# A nanobody against a Sel1 repeat protein

The target was a Sel1 repeat family protein from Alphaproteobacteria. Its site comprised helical surfaces and a loop near the C terminus, mixing charged side chains with nonpolar patches.

Target sequence: MRKPVVIGGMIVAAQMWGISAACAGPWEDGMAAYNRGDYVPAIRLFRPLAETGNARAQHLVGVMYRKGQGVARNSARAFMWLSLAARRGDARARAELQQVSQAMSPQEISQASEMAQACEASNYRACEY

Starting nanobody: EVQLVESGGGVVQPGGSLRLSCAASGFTFSDYAMYWYRQAAGIERELIASILRSGTTYYVDSVKGRFTISRDNSENTMYLQMNSLRAEDTGLYYCASSKFSGGYSYSRDPEYWGQGTLVTVSS

Folding the sequences together gives this model.
């Protein structure tokens, strides 16, 4: 018996192999595109995730509407997506929501809030009014 | 005390038209967003159109361009004009409503529902 006692090395490699396979997905692809500045592919990947209730995706879609990244700038949609993410506990979304609202009239905020409620009432099916 | 009552369902040939109505009572209609849902046999109820308090509308892709949602706040009534009907439009059509609550705390589902009106599109 010439091999040393291998404690967890081969098992760890198998677990890492399985973990690597589980990490490939639309979020990771969206983030890679976003970090490269490829905003059209990025929002195309994030929007379906946001429509499943994914708060991280909702936050990023909201930011992308605020900044006009891959979409035309739209404060009402930014407010809507950020408020949904904030409701689900995303602290960055709460900060971004405050910033967006400073650029909006009370009427615009009321409409965007109603959009957010209608979006959630439809299980994120009817969101971008 | 709250009631939503749908009417206008019936049997129609493909390519035909129907107009659905949803009469509301027991709440301040103008404070509510209104919705049409459709349920085909063996399928979950699905949203097909909505109209906000402002009159802003949303349609799912399968009905866009064929269906028109509208509301008359003075008559406490919402409508769905359905044109160019297809066999796949067959189902129970429900109206539903949600009160705008303000802020970030929202209801997940509409608060009130009608009993449904049957639309059958067949030759």
């Amino acid at each position: 018996m010439r091999k040393p006692v291998v404690i967890g090395g081969m098992i760890v490699a198998a677990q890492m192999w399985g973990i690597s396979a589980a990490c490939a997905g639309p979020w990771e692809d969206g983030m890679a595109a976003y970090n490269r500045g490829d905003y059209v592919p990025a929002i195309r990947l994030f929007r379906p995730l946001a429509e499943t209730g994914n708060a991280r995706a909702q936050h990023l879609v909201g930011v992308m509407y605020r900044k006009g990244q891959g979409v035309a700038r739209n404060s009402a949609r930014a407010f809507m997506w950020l408020s949904l993410a904030a409701r689900r506990g995303d602290a960055r979304a709460r900060a971004e929501l405050q910033q967006v609202s400073q650029a909006m009239s009370p009427q615009e905020i009321s409409q965007a809030s109603e959009m957010a409620q209608a979006c959630e009432a439809s299980n994120y099916r009817a969101c971008e009014y | 005390e709250v009631q939503l009552v749908e009417s206008g369902g019936g049997v129609v040939q493909p390519g035909g038209s129907l107009r659905l109505s949803c009469a509301a009572s027991g709440f301040t209609f103008s404070d509510y967003a209104m919705y049409w849902y459709r349920q085909a046999a063996g399928i979950e109820r699905e949203l097909i159109a909505s109209i906000l308090r402002s009159g802003t509308t949303y349609y799912v892709d399968s009905v866009k361009g064929r269906f028109t949602i509208s509301r008359d706040n003075s008559e406490n009534t919402m409508y769905l004009q359905m044109n160019s009907l297809r066999a796949e439009d067959t189902g129970l059509y429900y109206c539903a409503s949600s009160k705008f609550s303000g802020g970030y705390s929202y209801s997940r589902d509409p608060e009130y529902w009608g009993q449904g009106t049957l639309v059958t599109v067949s030759s």

The binder's CDR2 initially lay across target Glu114, Met115 and the loop ending at Tyr129, while CDR3 reached target Arg87, Gln117 and Glu120. All structures and binding changes here were computed, not observed in experiments. Each design was made from, and compared with, the best so far, called the parent.

## 1. p.Tyr58Phe

With p.Tyr58Phe installed in CDR2, the nanobody was predicted to be a superior binder. Tyrosine had rested against target Arg125, Ala126 and Tyr129 and hydrogen-bonded to the Arg125 backbone. Phenylalanine kept the packing without that bond, suggesting that the hydroxyl had not repaid the cost of shedding its water. This design became the parent.

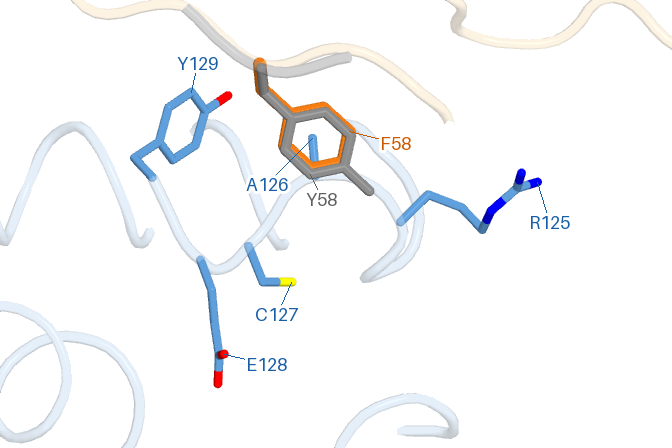
The p.Tyr58Phe replacement, with the old side chain gray, the new one orange, and target residues Arg125 through Tyr129 blue. Throughout, dashed lines are the polar contacts of just the one model drawn; the discussion ignores those that don't recur across predictions.

## 2. p.Thr57Leu + p.Phe100Tyr

After p.Thr57Leu + p.Phe100Tyr, expected affinity fell sharply. In CDR2, Thr57 had only grazed target Tyr129, whereas Phe100 in CDR3 had leaned on target Ser113 and Glu114. The variant could not be placed reliably, so neither the added bulk nor the added hydroxyl could be singled out.

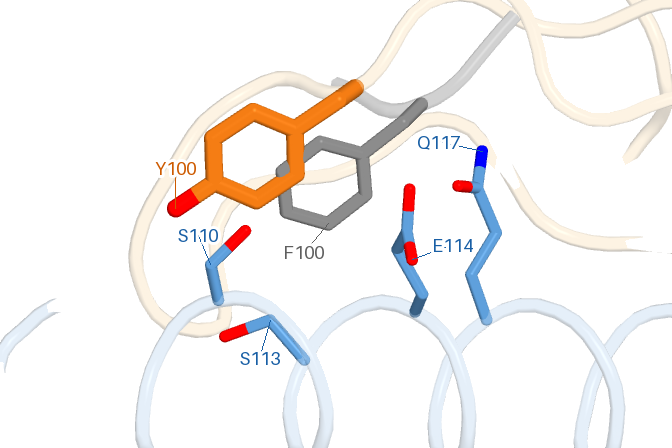
The p.Phe100Tyr replacement beside target Ser113, Glu114 and Gln117.

## 3. p.Leu52Glu + p.Ser107Ile

In the model, p.Leu52Glu + p.Ser107Ile rendered binding far weaker. Leu52 in CDR2 had nestled against target Glu114, Met115 and Tyr129, while Ser107 in CDR3 scarcely reached target Ala121. No dependable complex emerged. A carboxylate in this partly nonpolar patch, beside another acid, was a plausible liability, though it was not tested alone.

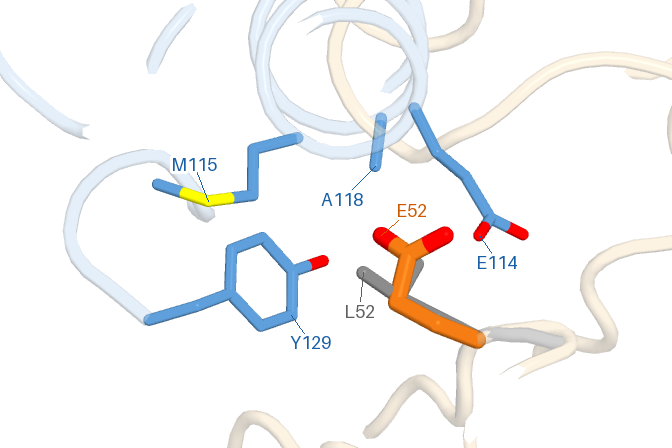
The p.Leu52Glu replacement, overlaid on the parent's pose, near target Glu114, Met115 and Tyr129.

## 4. p.Arg53Met

For p.Arg53Met in CDR2, the prediction was greatly reduced binding. Arginine had held target Glu114 through a salt bridge, packing and a backbone hydrogen bond. Methionine offered a flexible chain without the charge. Losing the ion pair may have mattered, but the new arrangement was too uncertain to inspect.

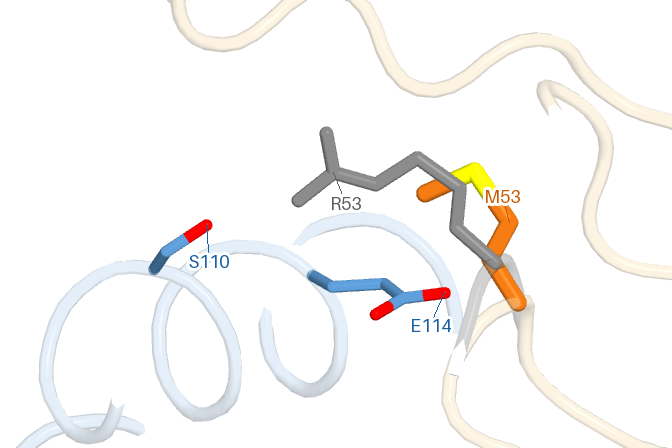
The p.Arg53Met replacement beside target Ser110 and Glu114.

## 5. p.Arg53Tyr

With p.Arg53Tyr installed, the nanobody was modelled as a far inferior binder. Tyrosine could donate a hydrogen bond, but its rigid, neutral ring could not reproduce arginine's salt bridge to target Glu114. That explanation remained an inference, since no trustworthy binding geometry was obtained.

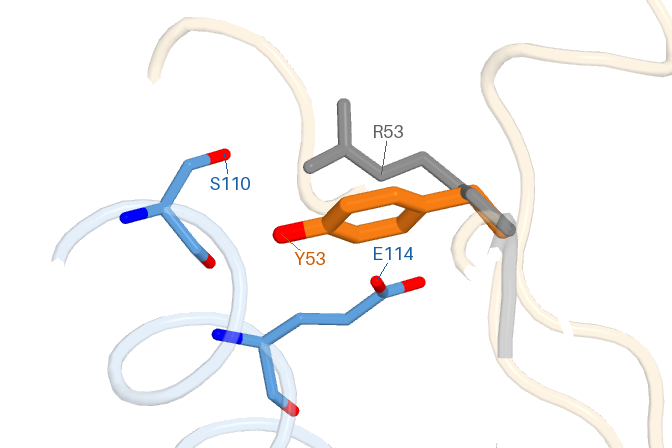
The p.Arg53Tyr replacement, superimposed on the parent's pose, with target Ser110 and Glu114.

## 6. p.Lys99Thr + p.Tyr106Arg

Following p.Lys99Thr + p.Tyr106Arg in CDR3, computed affinity decreased steeply. Binder Lys99 had made a backbone hydrogen bond to target Gln117, and binder Tyr106 had lain against target Arg87, Ala116 and Gln117. The new arginine might have repelled target Arg87, but the variant's placement was unresolved and either replacement could have contributed.

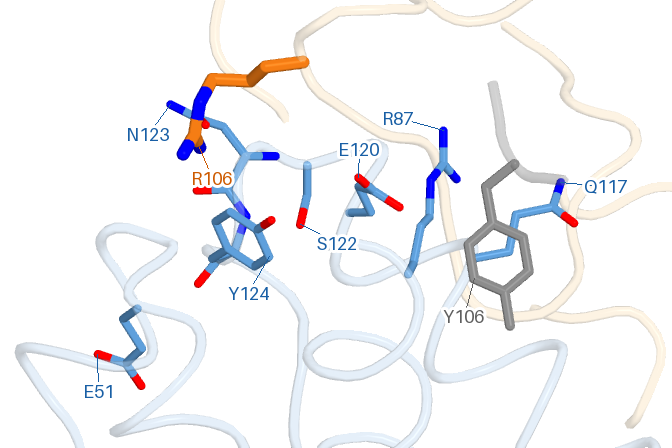
The p.Tyr106Arg replacement, overlaid on the parent's pose, near target Arg87, Gln117 and Glu120.

## 7. p.Arg53Lys

The CDR2 replacement p.Arg53Lys rendered predicted binding much weaker. Lysine preserved the positive charge that had faced target Glu114, yet no credible complex resulted. Charge alone apparently did not suffice in this parent, where arginine's longer reach and broader hydrogen-bonding group may have mattered.

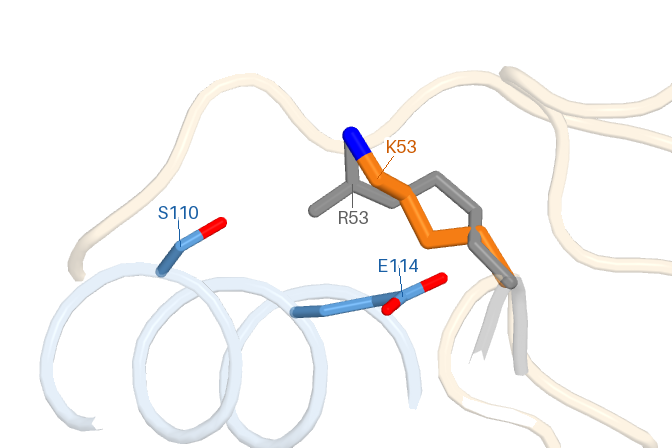
The p.Arg53Lys replacement, set in the parent's pose, beside target Ser110 and Glu114.

## 8. p.Arg53Lys + p.Tyr106Trp

For p.Arg53Lys + p.Tyr106Trp, the prediction was reduced binding, and the parent stayed. Binder Lys53 retained packing and a backbone hydrogen bond with target Glu114 but lacked the salt bridge. Binder Trp106 kept tyrosine's packing partners, added target Ser83, and gained a hydrogen bond to target Glu120 and a backbone bond to target Arg87.

Elsewhere, framework Glu46 paired with target Arg125, while CDR3 lost backbone bonds to target Gln117. The setback was milder than with lysine alone, suggesting that tryptophan helped in this background.

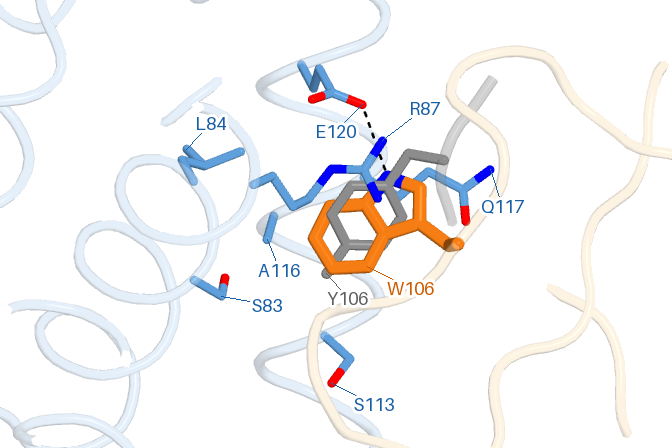
The p.Tyr106Trp replacement among target Ser83, Arg87, Gln117 and Glu120.

## 9. p.Leu52Asp + p.Phe58Val

With p.Leu52Asp + p.Phe58Val installed in CDR2, the nanobody was expected to be a much poorer binder. Leucine had covered target Glu114, Met115 and Tyr129, and phenylalanine the target's terminal loop. The new contacts could not be established. As in design 3, an acid at binder position 52 accompanied a large loss, although a second replacement again clouded the cause.

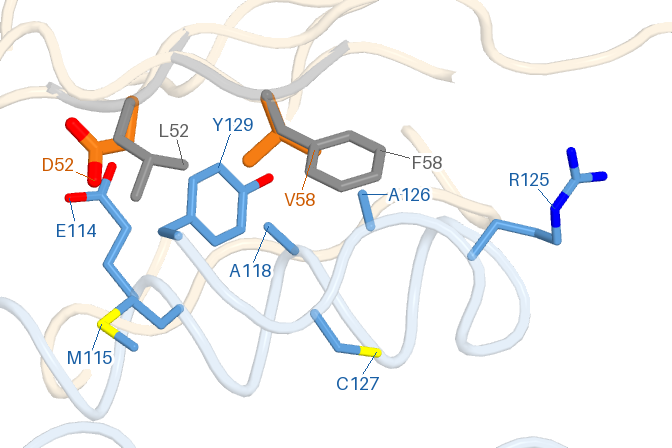
The p.Leu52Asp + p.Phe58Val replacements, overlaid on the parent's pose, near target Glu114, Met115, Ala126 and Tyr129.

## 10. p.Ala33Ile

After p.Ala33Ile in CDR1, predicted affinity increased. Alanine had hardly reached target Glu114, whereas isoleucine pressed against both it and target Gln117, probably filling spare room along their aliphatic stems. Binder Tyr35 gained packing with target Ala118 and Ala121, and binder Pro110 also met the latter, although binder Leu52 lost contact with target Met115. This design became the parent.

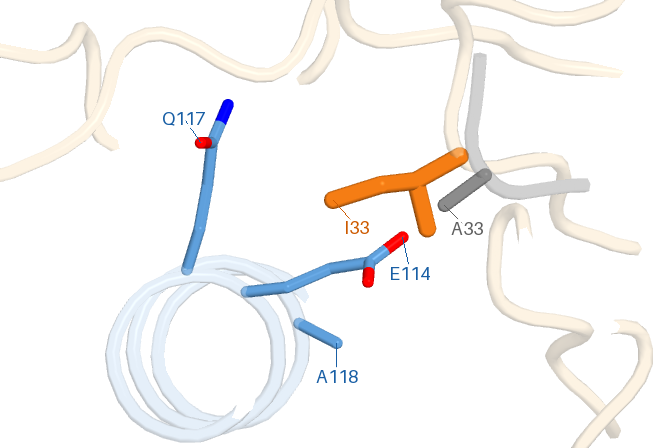
The p.Ala33Ile replacement beside target Glu114, Gln117 and Ala118.

## 11. p.Tyr104Leu + p.Tyr106Trp

Together, p.Tyr104Leu + p.Tyr106Trp in CDR3 rendered modelled binding stronger. Leucine gave up tyrosine's contacts with target Ala86 and Arg94, kept target Arg87 and Leu97, and added target Ser83. Tryptophan remained against target Arg87 and Gln117, trading a hydrogen bond to the target Ala116 backbone for one to target Glu120.

An indole, with its broad face and NH donor, plausibly suited this site, consistent with design 8. Leucine's own contribution was unknown, and both replacements were carried forward.

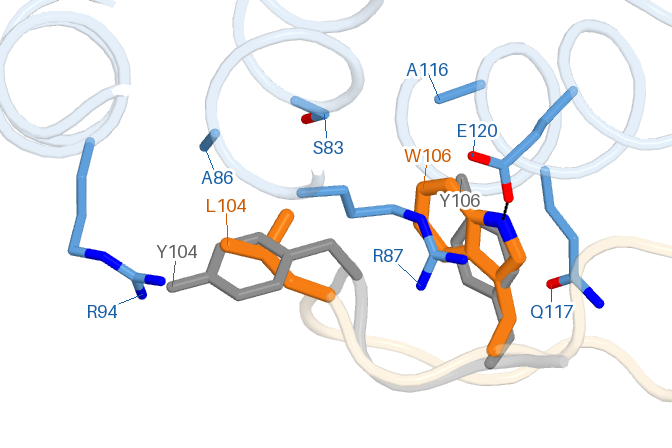
The p.Tyr104Leu + p.Tyr106Trp replacements among target Ser83, Arg87, Arg94 and Glu120.

## 12. p.Phe58Met

For p.Phe58Met in CDR2, the prediction was essentially unchanged binding. Methionine kept contact with target Ala126 but exchanged target Arg125 and Tyr129 for Cys119 and Cys127. Binder Leu47, Leu52 and Val60 gained packing, while hydrogen bonds to target Tyr129 and Gln117 disappeared. Gains and losses seemed to balance, and the parent was retained.

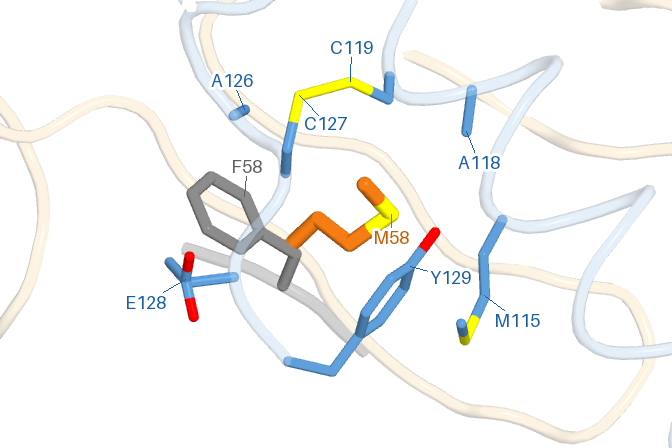
The p.Phe58Met replacement near target Cys119, Ala126, Cys127 and Tyr129.

## 13. p.Phe58Pro + p.Phe100Asn

With p.Phe58Pro + p.Phe100Asn installed, the nanobody was computed to be a superior binder. In CDR2, proline still met target Ala126 and Tyr129 but no longer Arg125. In CDR3, phenylalanine had offered only packing. Asparagine stayed against target Ser113 and Glu114 and added hydrogen bonds to target Gln117 and to the side chain and backbone of Ser113.

A small amide plausibly matched this polar helix face, although neither replacement was tested alone. Binder Tyr37 and Ser50 lost hydrogen bonds to the target, while binder Leu47 and Leu52 gained packing. This design became the parent.

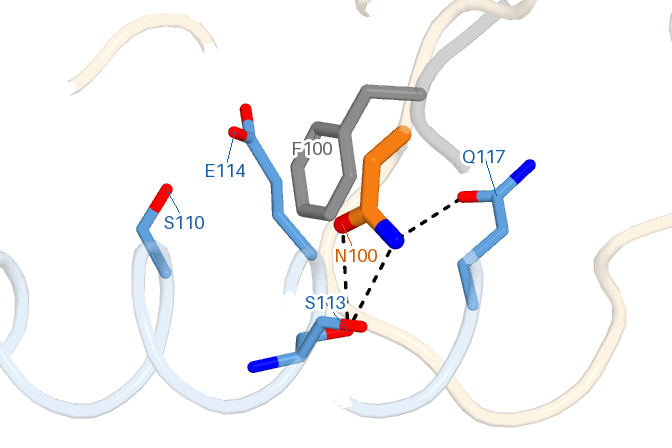
The p.Phe100Asn replacement beside target Ser113, Glu114 and Gln117.

## 14. p.Arg53Lys

When p.Arg53Lys was made in this parent, expected affinity stayed about level. Lysine lost arginine's hydrogen bond to target Ser110 but preserved the contacts with target Glu114, including the salt bridge missing in design 8. The contrast with design 7 suggested that lysine's adequacy depended on the surrounding interface. Arginine was retained.

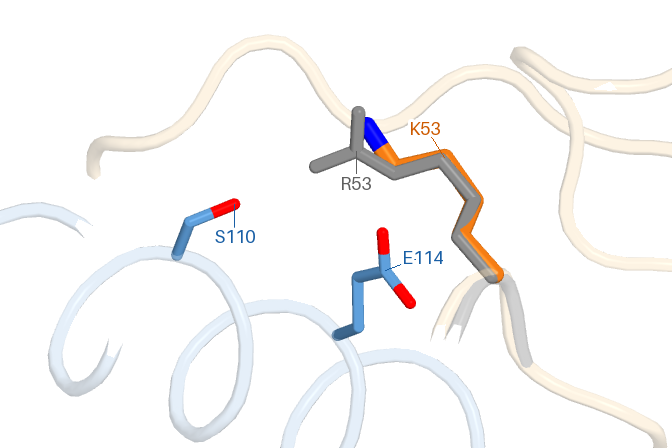
The p.Arg53Lys replacement beside target Ser110 and Glu114.

## 15. p.Arg108Lys

The CDR3 replacement p.Arg108Lys left predicted binding neither appreciably stronger nor weaker. Like arginine, lysine lay against target Glu120 and hydrogen-bonded to target Asn123, so either long, basic side chain appeared adequate. The parent was kept.

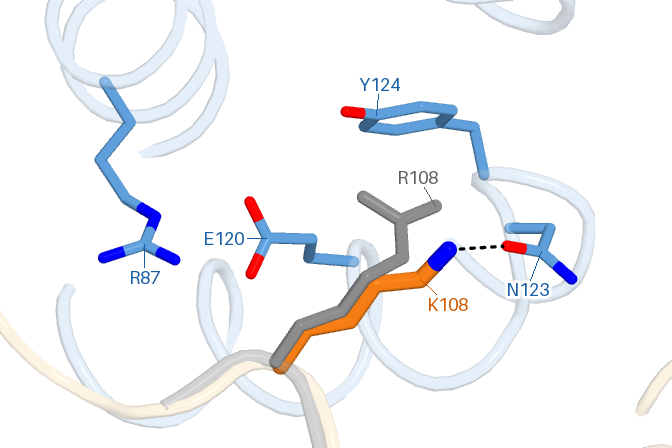
The p.Arg108Lys replacement near target Glu120, Asn123 and Tyr124.

## 16. p.Arg53His

For p.Arg53His in CDR2, the prediction was reduced binding. Histidine kept only the backbone hydrogen bond to target Glu114, losing the packing, the salt bridge and the bond to target Ser110. It was probably too short, and too seldom charged, to stand in for arginine, which was retained.

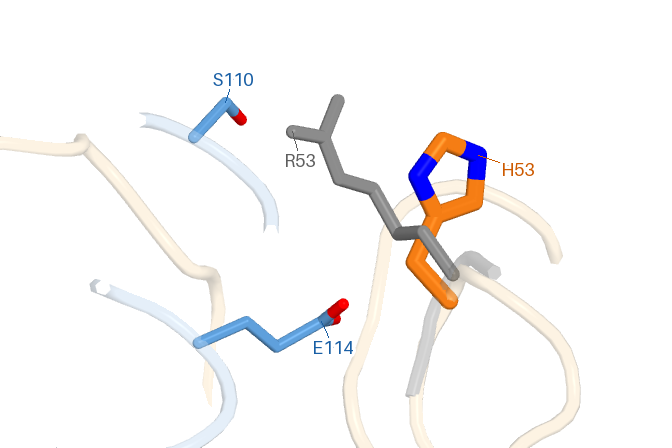
The p.Arg53His replacement beside target Ser110 and Glu114.

## What the target asked of a binder

Design 13 was the overall best, with a confidently modelled interface and far better predicted binding than the start. It carried p.Ala33Ile + p.Tyr58Pro + p.Phe100Asn + p.Tyr104Leu + p.Tyr106Trp.

Final nanobody: EVQLVESGGGVVQPGGSLRLSCAASGFTFSDYIMYWYRQAAGIERELIASILRSGTTPYVDSVKGRFTISRDNSENTMYLQMNSLRAEDTGLYYCASSKNSGGLSWSRDPEYWGQGTLVTVSS

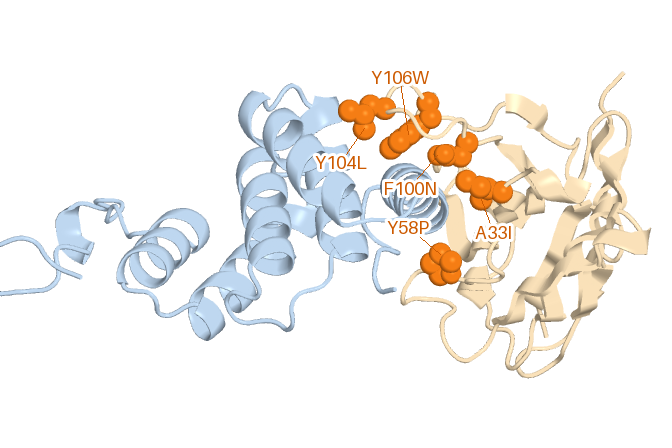
The final complex, with the target pale blue, the binder pale orange, and side chains differing from the start as orange spheres.

Around target Glu114, the predictions favored a salt bridge from binder position 53, most dependably supplied by arginine, with nonpolar packing from binder Ile33 and Leu52. At the target's terminal loop, they favored nonpolar contact from binder position 58, where phenylalanine, methionine and, alongside Asn100, proline all served.

In CDR3, the favored combination placed a small amide at 100 against target Ser113 and Gln117, leucine at 104 against target Ser83 and Leu97, and tryptophan at 106 between target Arg87 and Glu120, though each arrived as part of a pair. Either arginine or lysine suited binder position 108.

The predictions disfavored neutral or weakly basic residues at binder position 53. Less certainly, because the evidence came from paired replacements, they also argued against tyrosine at binder position 100 and against bringing like charges together: an acid at 52 near target Glu114, or arginine at 106 near target Arg87.